# Designing a minibinder for an SRPBCC family protein

An arginine with a long, positively charged side chain sits on a helix of the target, an SRPBCC family protein from Actinomycetes. Around it lie leucines, a tryptophan and more arginines, the site facing our 85-residue minibinder. Every structure and every verdict on binding here comes from computation, not experiment.

Target sequence: MFVVEVQTSIDRAPAEVFAFVADQTNAPRWQQGLHEVRRLTPGPIGVGSEHMFVRRFAGRELQAVNRFVRFEPPRIVEFEIPDGWVSGRASYVVESRGAATLLLGRMEFRAAGWGRMLEPLLARVLARDARRDDERLKRLLEQHQDNPVAADPPTAAP

Starting binder: MRNVEFFYNGKLLGRFDPNDPDYEKEAEEFMEEFADLVDELIDDDDDLDLEFYVNDDGDTVVVLTIYDGDDGPDRFIILIPPPEQ

Structure prediction before any mutation:
């Protein structure tokens, strides 16, 4: 089993950060190598919500179902990945830092049989990828704060 | 059961016999050192290519390539025999 922890300071309100990261359909916008996230369960997100992640990793297209096991807005979301060549749990915890946010990402994973030898390498590669993803997330959210128009600006002429 | 083998740019860095009484300790220590070496060579800006496949003998082959803009990419290879049933 291996653990990856990443902390990221984001100059946005904690509730805004939580809402963005907890909506896993946003993930392709900031996670490298993630092609698609499809929602599998109907209704509002919460404990028991499932999403299909389609990711390119190690020269392969991988599909995995993530299931929410804890959902306490605006502070905590935790989900599990029960099957695959890696399995385990991941979480985001949002802490207030004045008007800003400390985002705590944690992954606890284990590789299947033959892959257990690789866990030290996987931990370092995934930690690097998580840091790069979190920096992209930070830029996306802080750019949105600096420009209150969230989508493309209107193209209407005067 | 075949050996676990580690390569850097085609050069064998380590070979470990899973039947060796000290295998778990020695392979674990080496894998941590190997992973540290890889981590030292990867910058957040580098391009990284990681591949997994199984060869005809059932070994998992792990290939990590780091492109840092210098002469030639750095390439790490690990051969891992299948676990015993």
């Amino acid at each position: 089993m291996f653990v990856v922890e990443v902390q990221t300071s984001i100059d946005r309100a904690p509730a805004e950060v939580f809402a963005f990261v907890a909506d896993q359909t946003n993930a392709p916008r900031w996670q490298q190598g993630l092609h698609e996230v499809r929602r599998l369960t109907p209704g509002p997100i919460g404990v028991g919500s499932e999403h299909m992640f389609v990711r390119r990793f190690a020269g392969r297209e991988l599909q995995a179902v993530n299931r929410f096991v804890r959902f306490e807005p605006p502070r905590i979301v935790e989900f599990e990945i029960p099957d695959g060549w890696v399995s385990g749990r991941a979480s985001y915890v949002v802490e207030s830092r004045g008007a800003a946010t400390l985002l705590l990402g944690r992954m606890e994973f284990r590789a299947a049989g033959w892959g257990r030898m690789l866990e030290p390498l996987l931990a370092r590669v995934l930690a690097r990828d998580a840091r790069r993803d979190d920096e992209r997330l930070k830029r996306l959210l802080e750019q949105h704060q600096d420009n209150p128009v969230a989508a493309d600006p209107p193209t209407a002429a005067p | 059961m075949r050996n676990v083998e580690f390569f850097y740019n085609g050069k064998l860095l380590g070979r470990f016999d899973p039947n060796d009484p000290d295998y778990e300790k020695e392979a674990e220590e080496f894998m941590e050192e190997f992973a540290d070496l890889v981590d030292e060579l990867i910058d957040d800006d580098d391009d990284l290519d990681l591949e997994f496949y199984v060869n005809d003998d059932g070994d998992t082959v792990v290939v990590l390539t780091i492109y840092d803009g210098d002469d030639g990419p750095d390439r790490f290879i690990i051969l891992i025999p299948p676990p015993e049933q």

Initially, the binder's first helix lies against target M117, L118, P120, L121 and R124. An acidic binder loop meets target R128, R131 and R132, while binder strands reach F57, A58, W85, W114 and L118. Each step mutates the binder and is compared with the current lead, the best design so far.

## Step 1: D36->E

Binder D36, in the first helix, forms a salt bridge with target R124. What does a longer acid do?

Result: The design ranks lower. E36 only grazes R124, and binder I80 shifts from target L118 to W114. The charge is unchanged, so the shorter side chain probably positions it better.

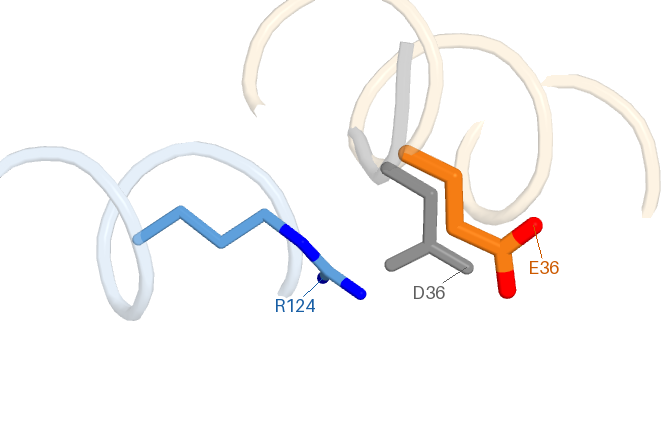
D36->E beside target R124, with the old side chain gray, the new one orange and target residues blue. Dashes in these pictures mark polar contacts in a single prediction; the text follows the consensus of the predictions, so the two can differ.

## Step 2: L50->F and F52->I

In the third strand, binder L50 touches target F57 and hydrogen-bonds to A58, backbone to backbone. Binder F52 contacts target F57, A58, W85, W114 and L118. What if the aromatic ring moves along the strand?

Result: The pair ranks higher and becomes the current lead. F50 contacts target F57, A58 and L122 and pairs with the backbone of G59. I52 touches A58 and W85 and makes backbone hydrogen bonds with A58 and R60. The ring may fit the hydrophobic patch better here while the strand gains pairing, but neither mutation can be credited alone.

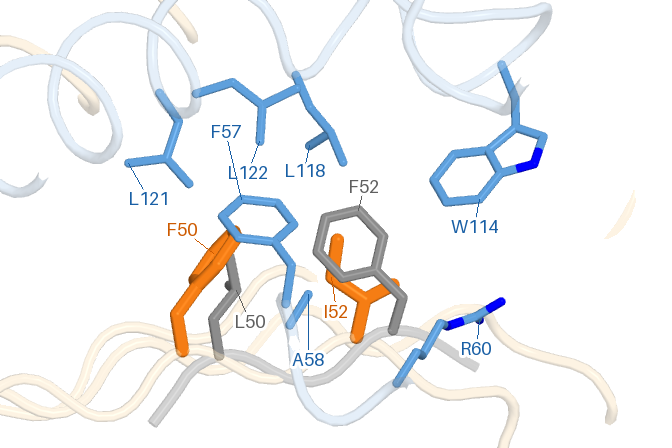
L50->F and F52->I with target F57, A58, R60, W114, L118, L121 and L122.

## Step 3: I78->W

Binder I78, in the fifth strand, lightly brushes target L118 and L121. How does a much larger side chain fare?

Result: It ranks far lower. W78 rests against both leucines, and binder M31 and F34 also reach L121. These added contacts do not explain the drop, though tryptophan may crowd the space.

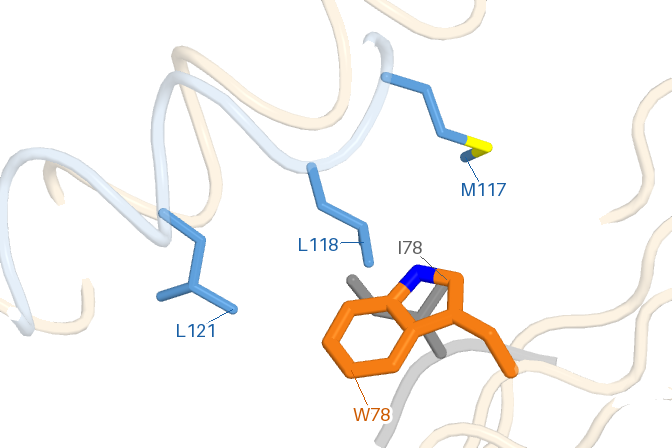
I78->W with target M117, L118 and L121.

## Step 4: D47->F

Binder loop residue D47 has only faint contact with target R128 and R132. What happens with an aromatic ring here?

Result: The variant ranks lower. F47 finds no lasting partner, and binder F50 loses its backbone bond with target G59. A hydrophobic ring seems to gain little beside these charged residues.

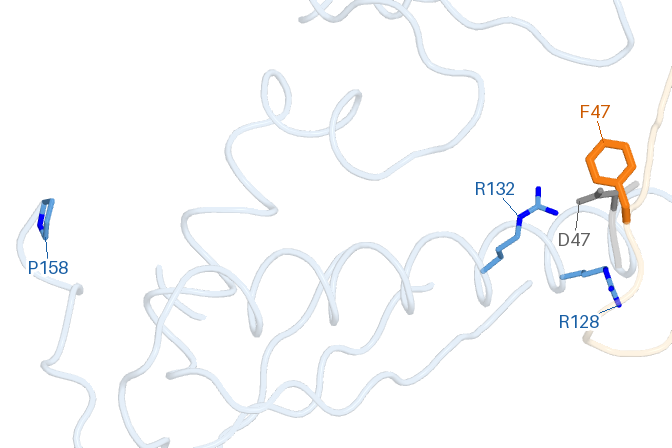
D47->F with target R128, R132 and P158.

## Step 5: F6->Y and D39->R

Binder F6, in the first strand, grazes target M117, while helix residue D39 lies against target R124. What follows from adding a hydroxyl and reversing a charge?

Result: The ranking is far lower, and the complex cannot be modelled with confidence. R39 might repel R124, or the hydroxyl might disturb the binder's core; this step cannot separate the two.

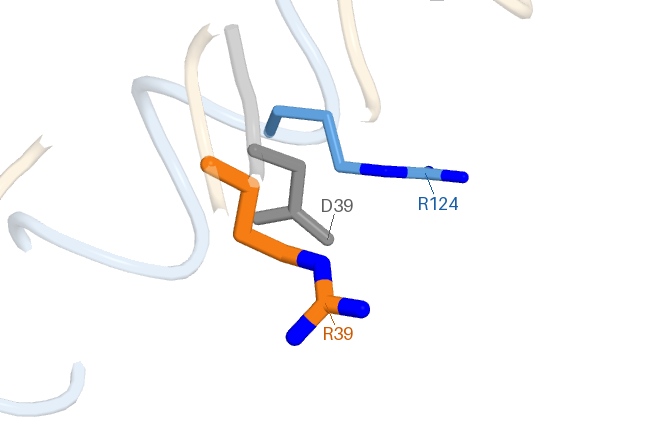
D39->R beside target R124.

## Step 6: F6->S

Binder F6 still makes only marginal contact with target M117. What does a small polar residue do in its place?

Result: This design also ranks far lower. S6 has no persistent target contact, and binder F16 now meets M117. Since F6 touches so little of the target, its ring may mainly support the binder's own fold.

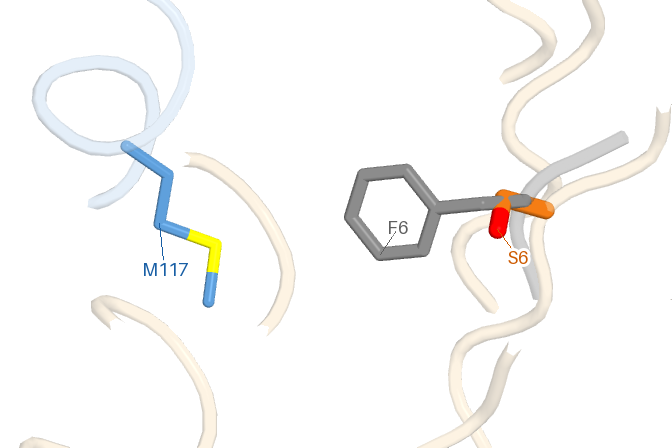
F6->S near target M117.

## Step 7: D47->P

Binder D47 sits at the fringe of target R128 and R132. How does proline change things?

Result: Proline ranks higher and joins the current lead. P47 merely skims R128, and binder D46 loses a backbone hydrogen bond to R132, but binder F50 gains target V125. Proline restricts the backbone, as neither aspartate nor phenylalanine does, and may help position the following strand.

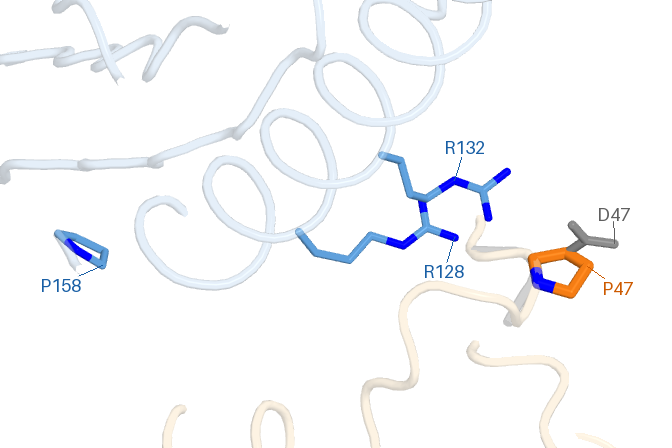
D47->P with target R128, R132 and P158.

## Step 8: V38->F and L48->I

Binder helix residue V38 contacts target L121, and strand residue L48 contacts target R128. What do a larger ring and a different branching bring?

Result: Together they rank far lower. F38 reaches L121, R124 and R128, and I48 keeps R128. However, binder D44 loses its packing with target R131, and binder L64 loses V125. The ring may push neighbouring surfaces apart, although I48 could also contribute.

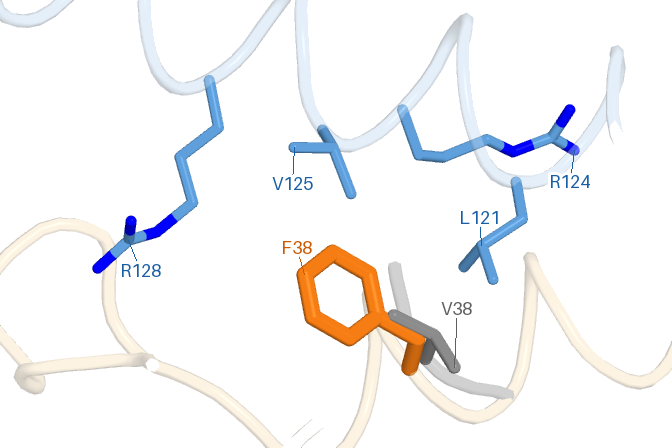
V38->F with target L121, R124, V125 and R128.

## Step 9: I42->M

Binder loop residue I42 leans on target R124 and R128. Does a more flexible side chain matter?

Result: The ranking is about level, so the current lead stays. M42 touches the same arginines, although binder F50 and L64 lose target V125. Either residue can presumably lie along the arginines' nonpolar stems.

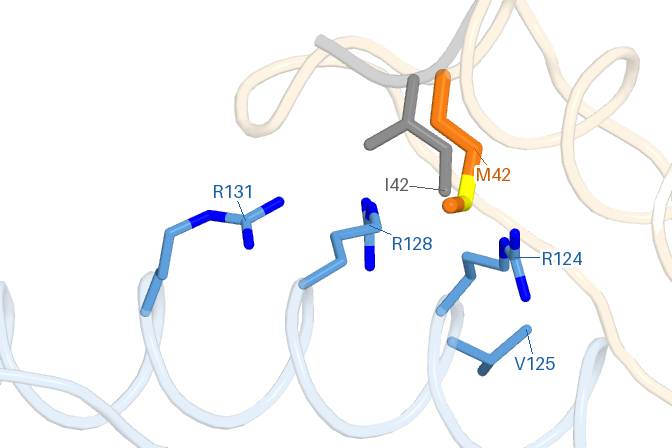
I42->M with target R124, V125, R128 and R131.

## Step 10: D36->S and L64->F

Binder D36 makes its salt bridge with target R124, and L64, in the fourth strand, touches target V125. What comes of removing the charge and adding a ring?

Result: The combination ranks lower. F64 reaches both L121 and V125, but S36 hardly meets R124, and binder E32 also loses its bridge to it. The lost charge pairing may outweigh the extra packing, though the mutations are not tested separately.

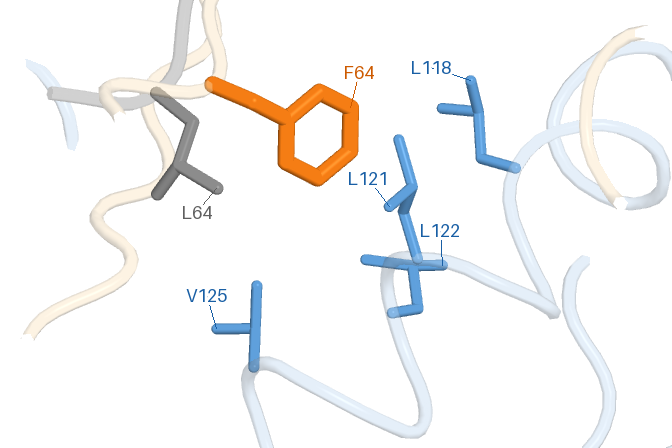
L64->F with target L118, L121, L122 and V125.

## Step 11: A35->R

Binder A35, in the first helix, sits against target P120 and R124. What does a long, positive side chain do here?

Result: It ranks far lower. The binder shifts position, R35 only brushes target M117, P120 and L121, and both E32 and D36 lose their salt bridges with R124. Arginine is probably too bulky for this close approach, and it may repel R124.

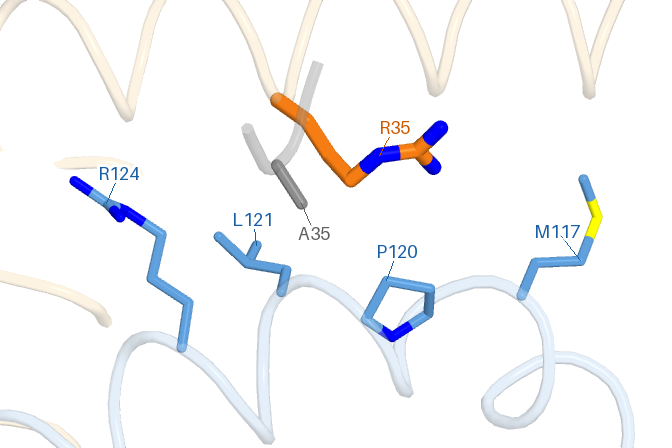
A35->R with target M117, P120, L121 and R124.

## Step 12: E32->I and I80->F

Binder helix residue E32 forms a salt bridge with target R124, and strand residue I80 touches target W114. How does a more hydrophobic pair compare?

Result: It ranks about the same and is not kept. I32 contacts target P120, while F80 contacts M117 and L118. New packing may offset the missing salt bridge.

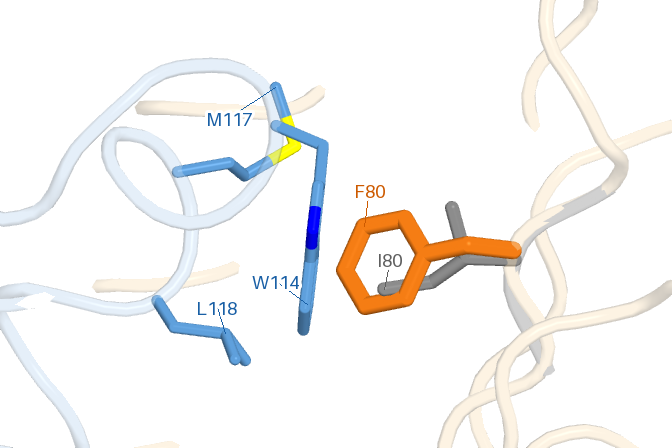
I80->F with target W114, M117 and L118.

## Step 13: D36->E

Binder D36 still bridges to target R124, but the current lead has changed since step 1. How does glutamate fare now?

Result: This time the ranking is essentially unchanged, and D36 stays. E36 again makes little contact with R124. The cost of weakening this pairing apparently depends on the surrounding design.

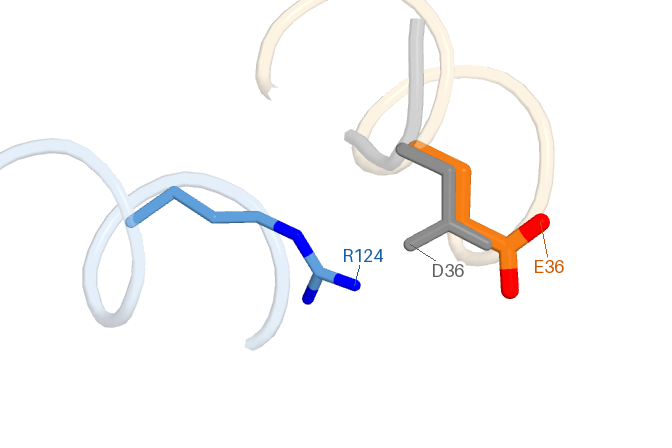
D36->E beside target R124.

## Step 14: E51->R

Binder E51, in the third strand, grazes target A58 and G59. What does reversing its charge do?

Result: The mutation ranks higher and enters the current lead. R51 touches those residues just as lightly. Binder F50 gains target L121, while I52 loses W85. The contacts at position 51 do not explain the improvement, so the effect may be indirect.

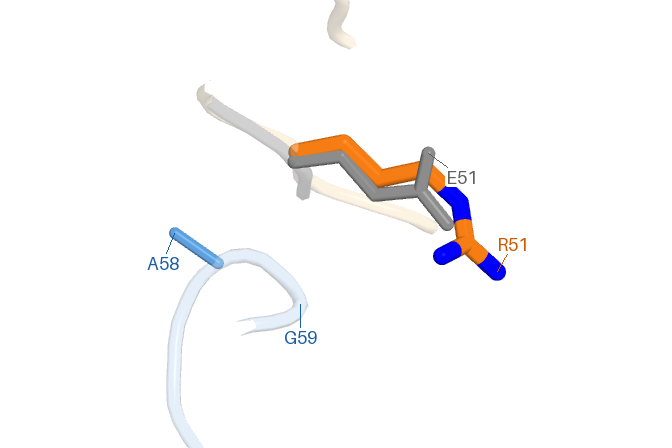
E51->R with target A58 and G59.

## Step 15: P47->D

Binder P47 skims target R128. What happens when the original aspartate returns?

Result: The reversal ranks lower. D47 brushes R128 and R132, and binder F50 loses target V125. This mirrors step 7 and supports the idea that proline helps position the strand.

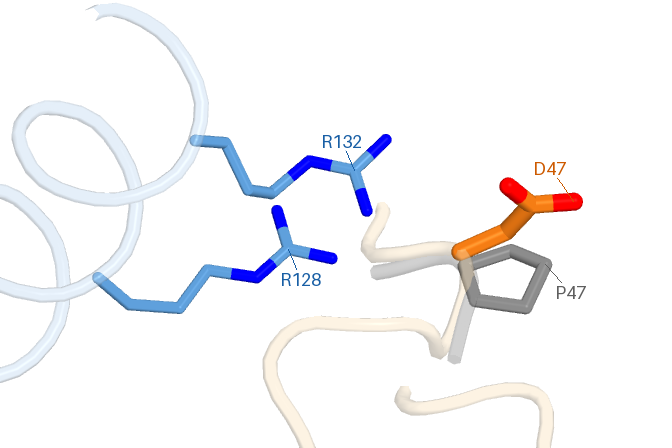
P47->D with target R128 and R132.

## Step 16: D74->N

Binder D74, in the fifth strand, has no regular target partner. Does neutralising it matter?

Result: The two designs rank about equally, and D74 stays. N74 is also out of contact, although binder I42 gains target R124. This charge seems unimportant to the interface.

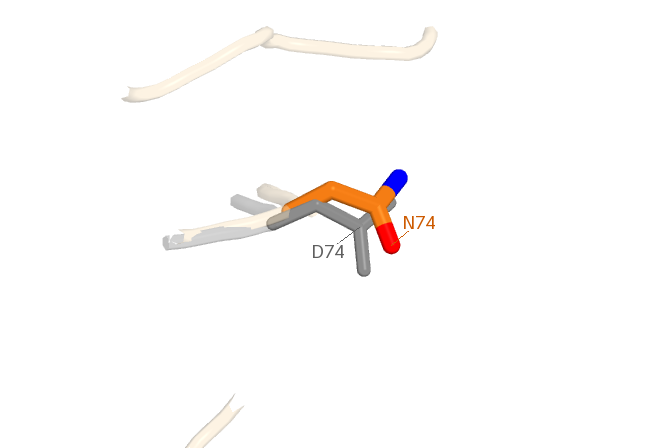
D74->N, with no target residue near enough to draw.

## Step 17: V54->E

Binder V54, in the third strand, makes no lasting contact with the target. What does an acid do here?

Result: There is little change in rank, and V54 is retained. E54 finds no partner either, which probably explains the tolerance.

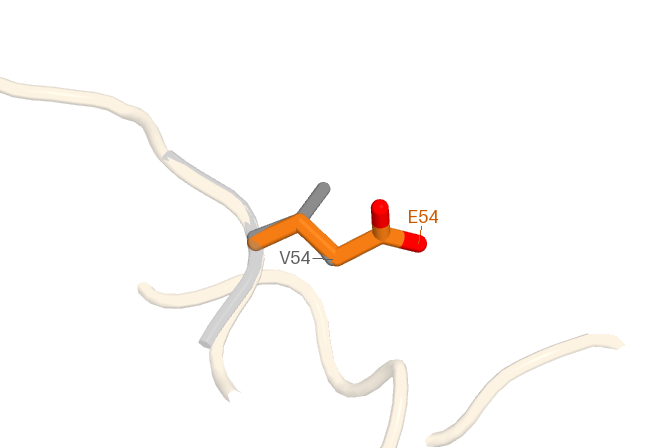
V54->E, with no target residue close enough to show.

## Step 18: E5->D

Binder E5, in the first strand, does not consistently touch the target. Does shortening it make a difference?

Result: The design ranks roughly level, so the current lead stands. D5 keeps the charge and likewise stays clear of the target.

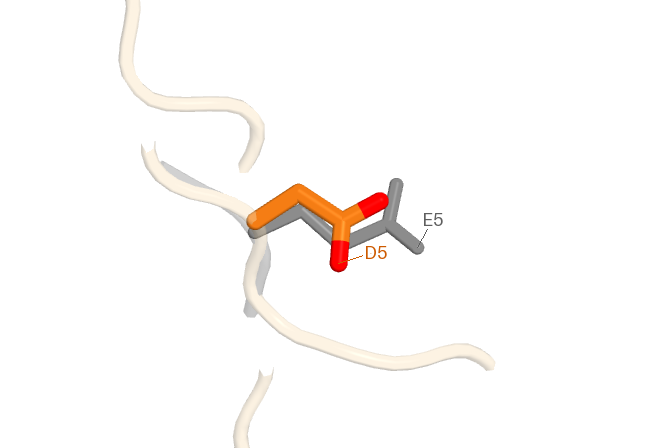
E5->D, with no target residue within drawing range.

## What this target wants from a binder

The best design comes from step 14 and carries D47->P, L50->F, E51->R and F52->I. It ranks far higher than the start, and its interface is predicted with confidence.

Final binder: MRNVEFFYNGKLLGRFDPNDPDYEKEAEEFMEEFADLVDELIDDDDPLDFRIYVNDDGDTVVVLTIYDGDDGPDRFIILIPPPEQ

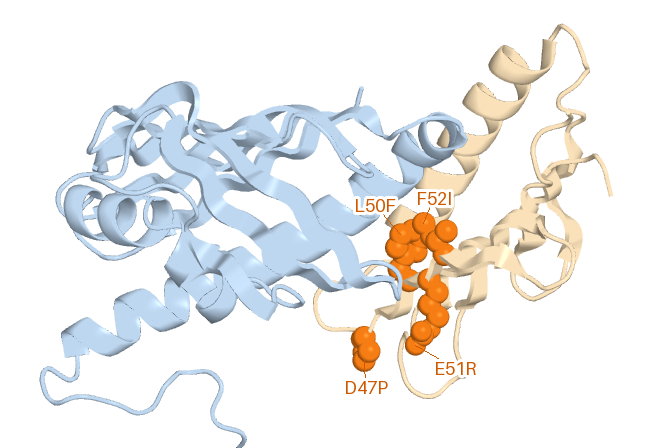
The final complex, with the target pale blue, the binder pale orange and side chains that differ from the start as orange spheres.

The predictions favor hydrophobic side chains of fitting size against the target's nonpolar face. Binder F50 is central, touching target F57, A58, L121, L122 and V125, while I52 makes backbone hydrogen bonds with A58 and R60. Binder M31, V38, T60, V62, L64 and I80 cover the stretch from W114 to V125. Proline at binder position 47 and arginine at 51 are favored despite little direct contact.

Around the target's arginines, the models favor acids supported by nonpolar packing. Binder E32 and D36 pair with R124, with D39 and the small A35 alongside, though E32 can be exchanged in at least one combination. Binder D44 pairs with R131, D46 makes a backbone hydrogen bond with R128, and I42 and L48 lie against that same arginine.

The predictions argue against arginine at binder position 35, tryptophan at 78, phenylalanine at 47 and serine in place of F6. Arginine at 39, phenylalanine at 38 and serine at 36 are suspect, but each appears only with another mutation. Extra contacts alone are no guide: several bulkier designs touch more of this target and still rank lower.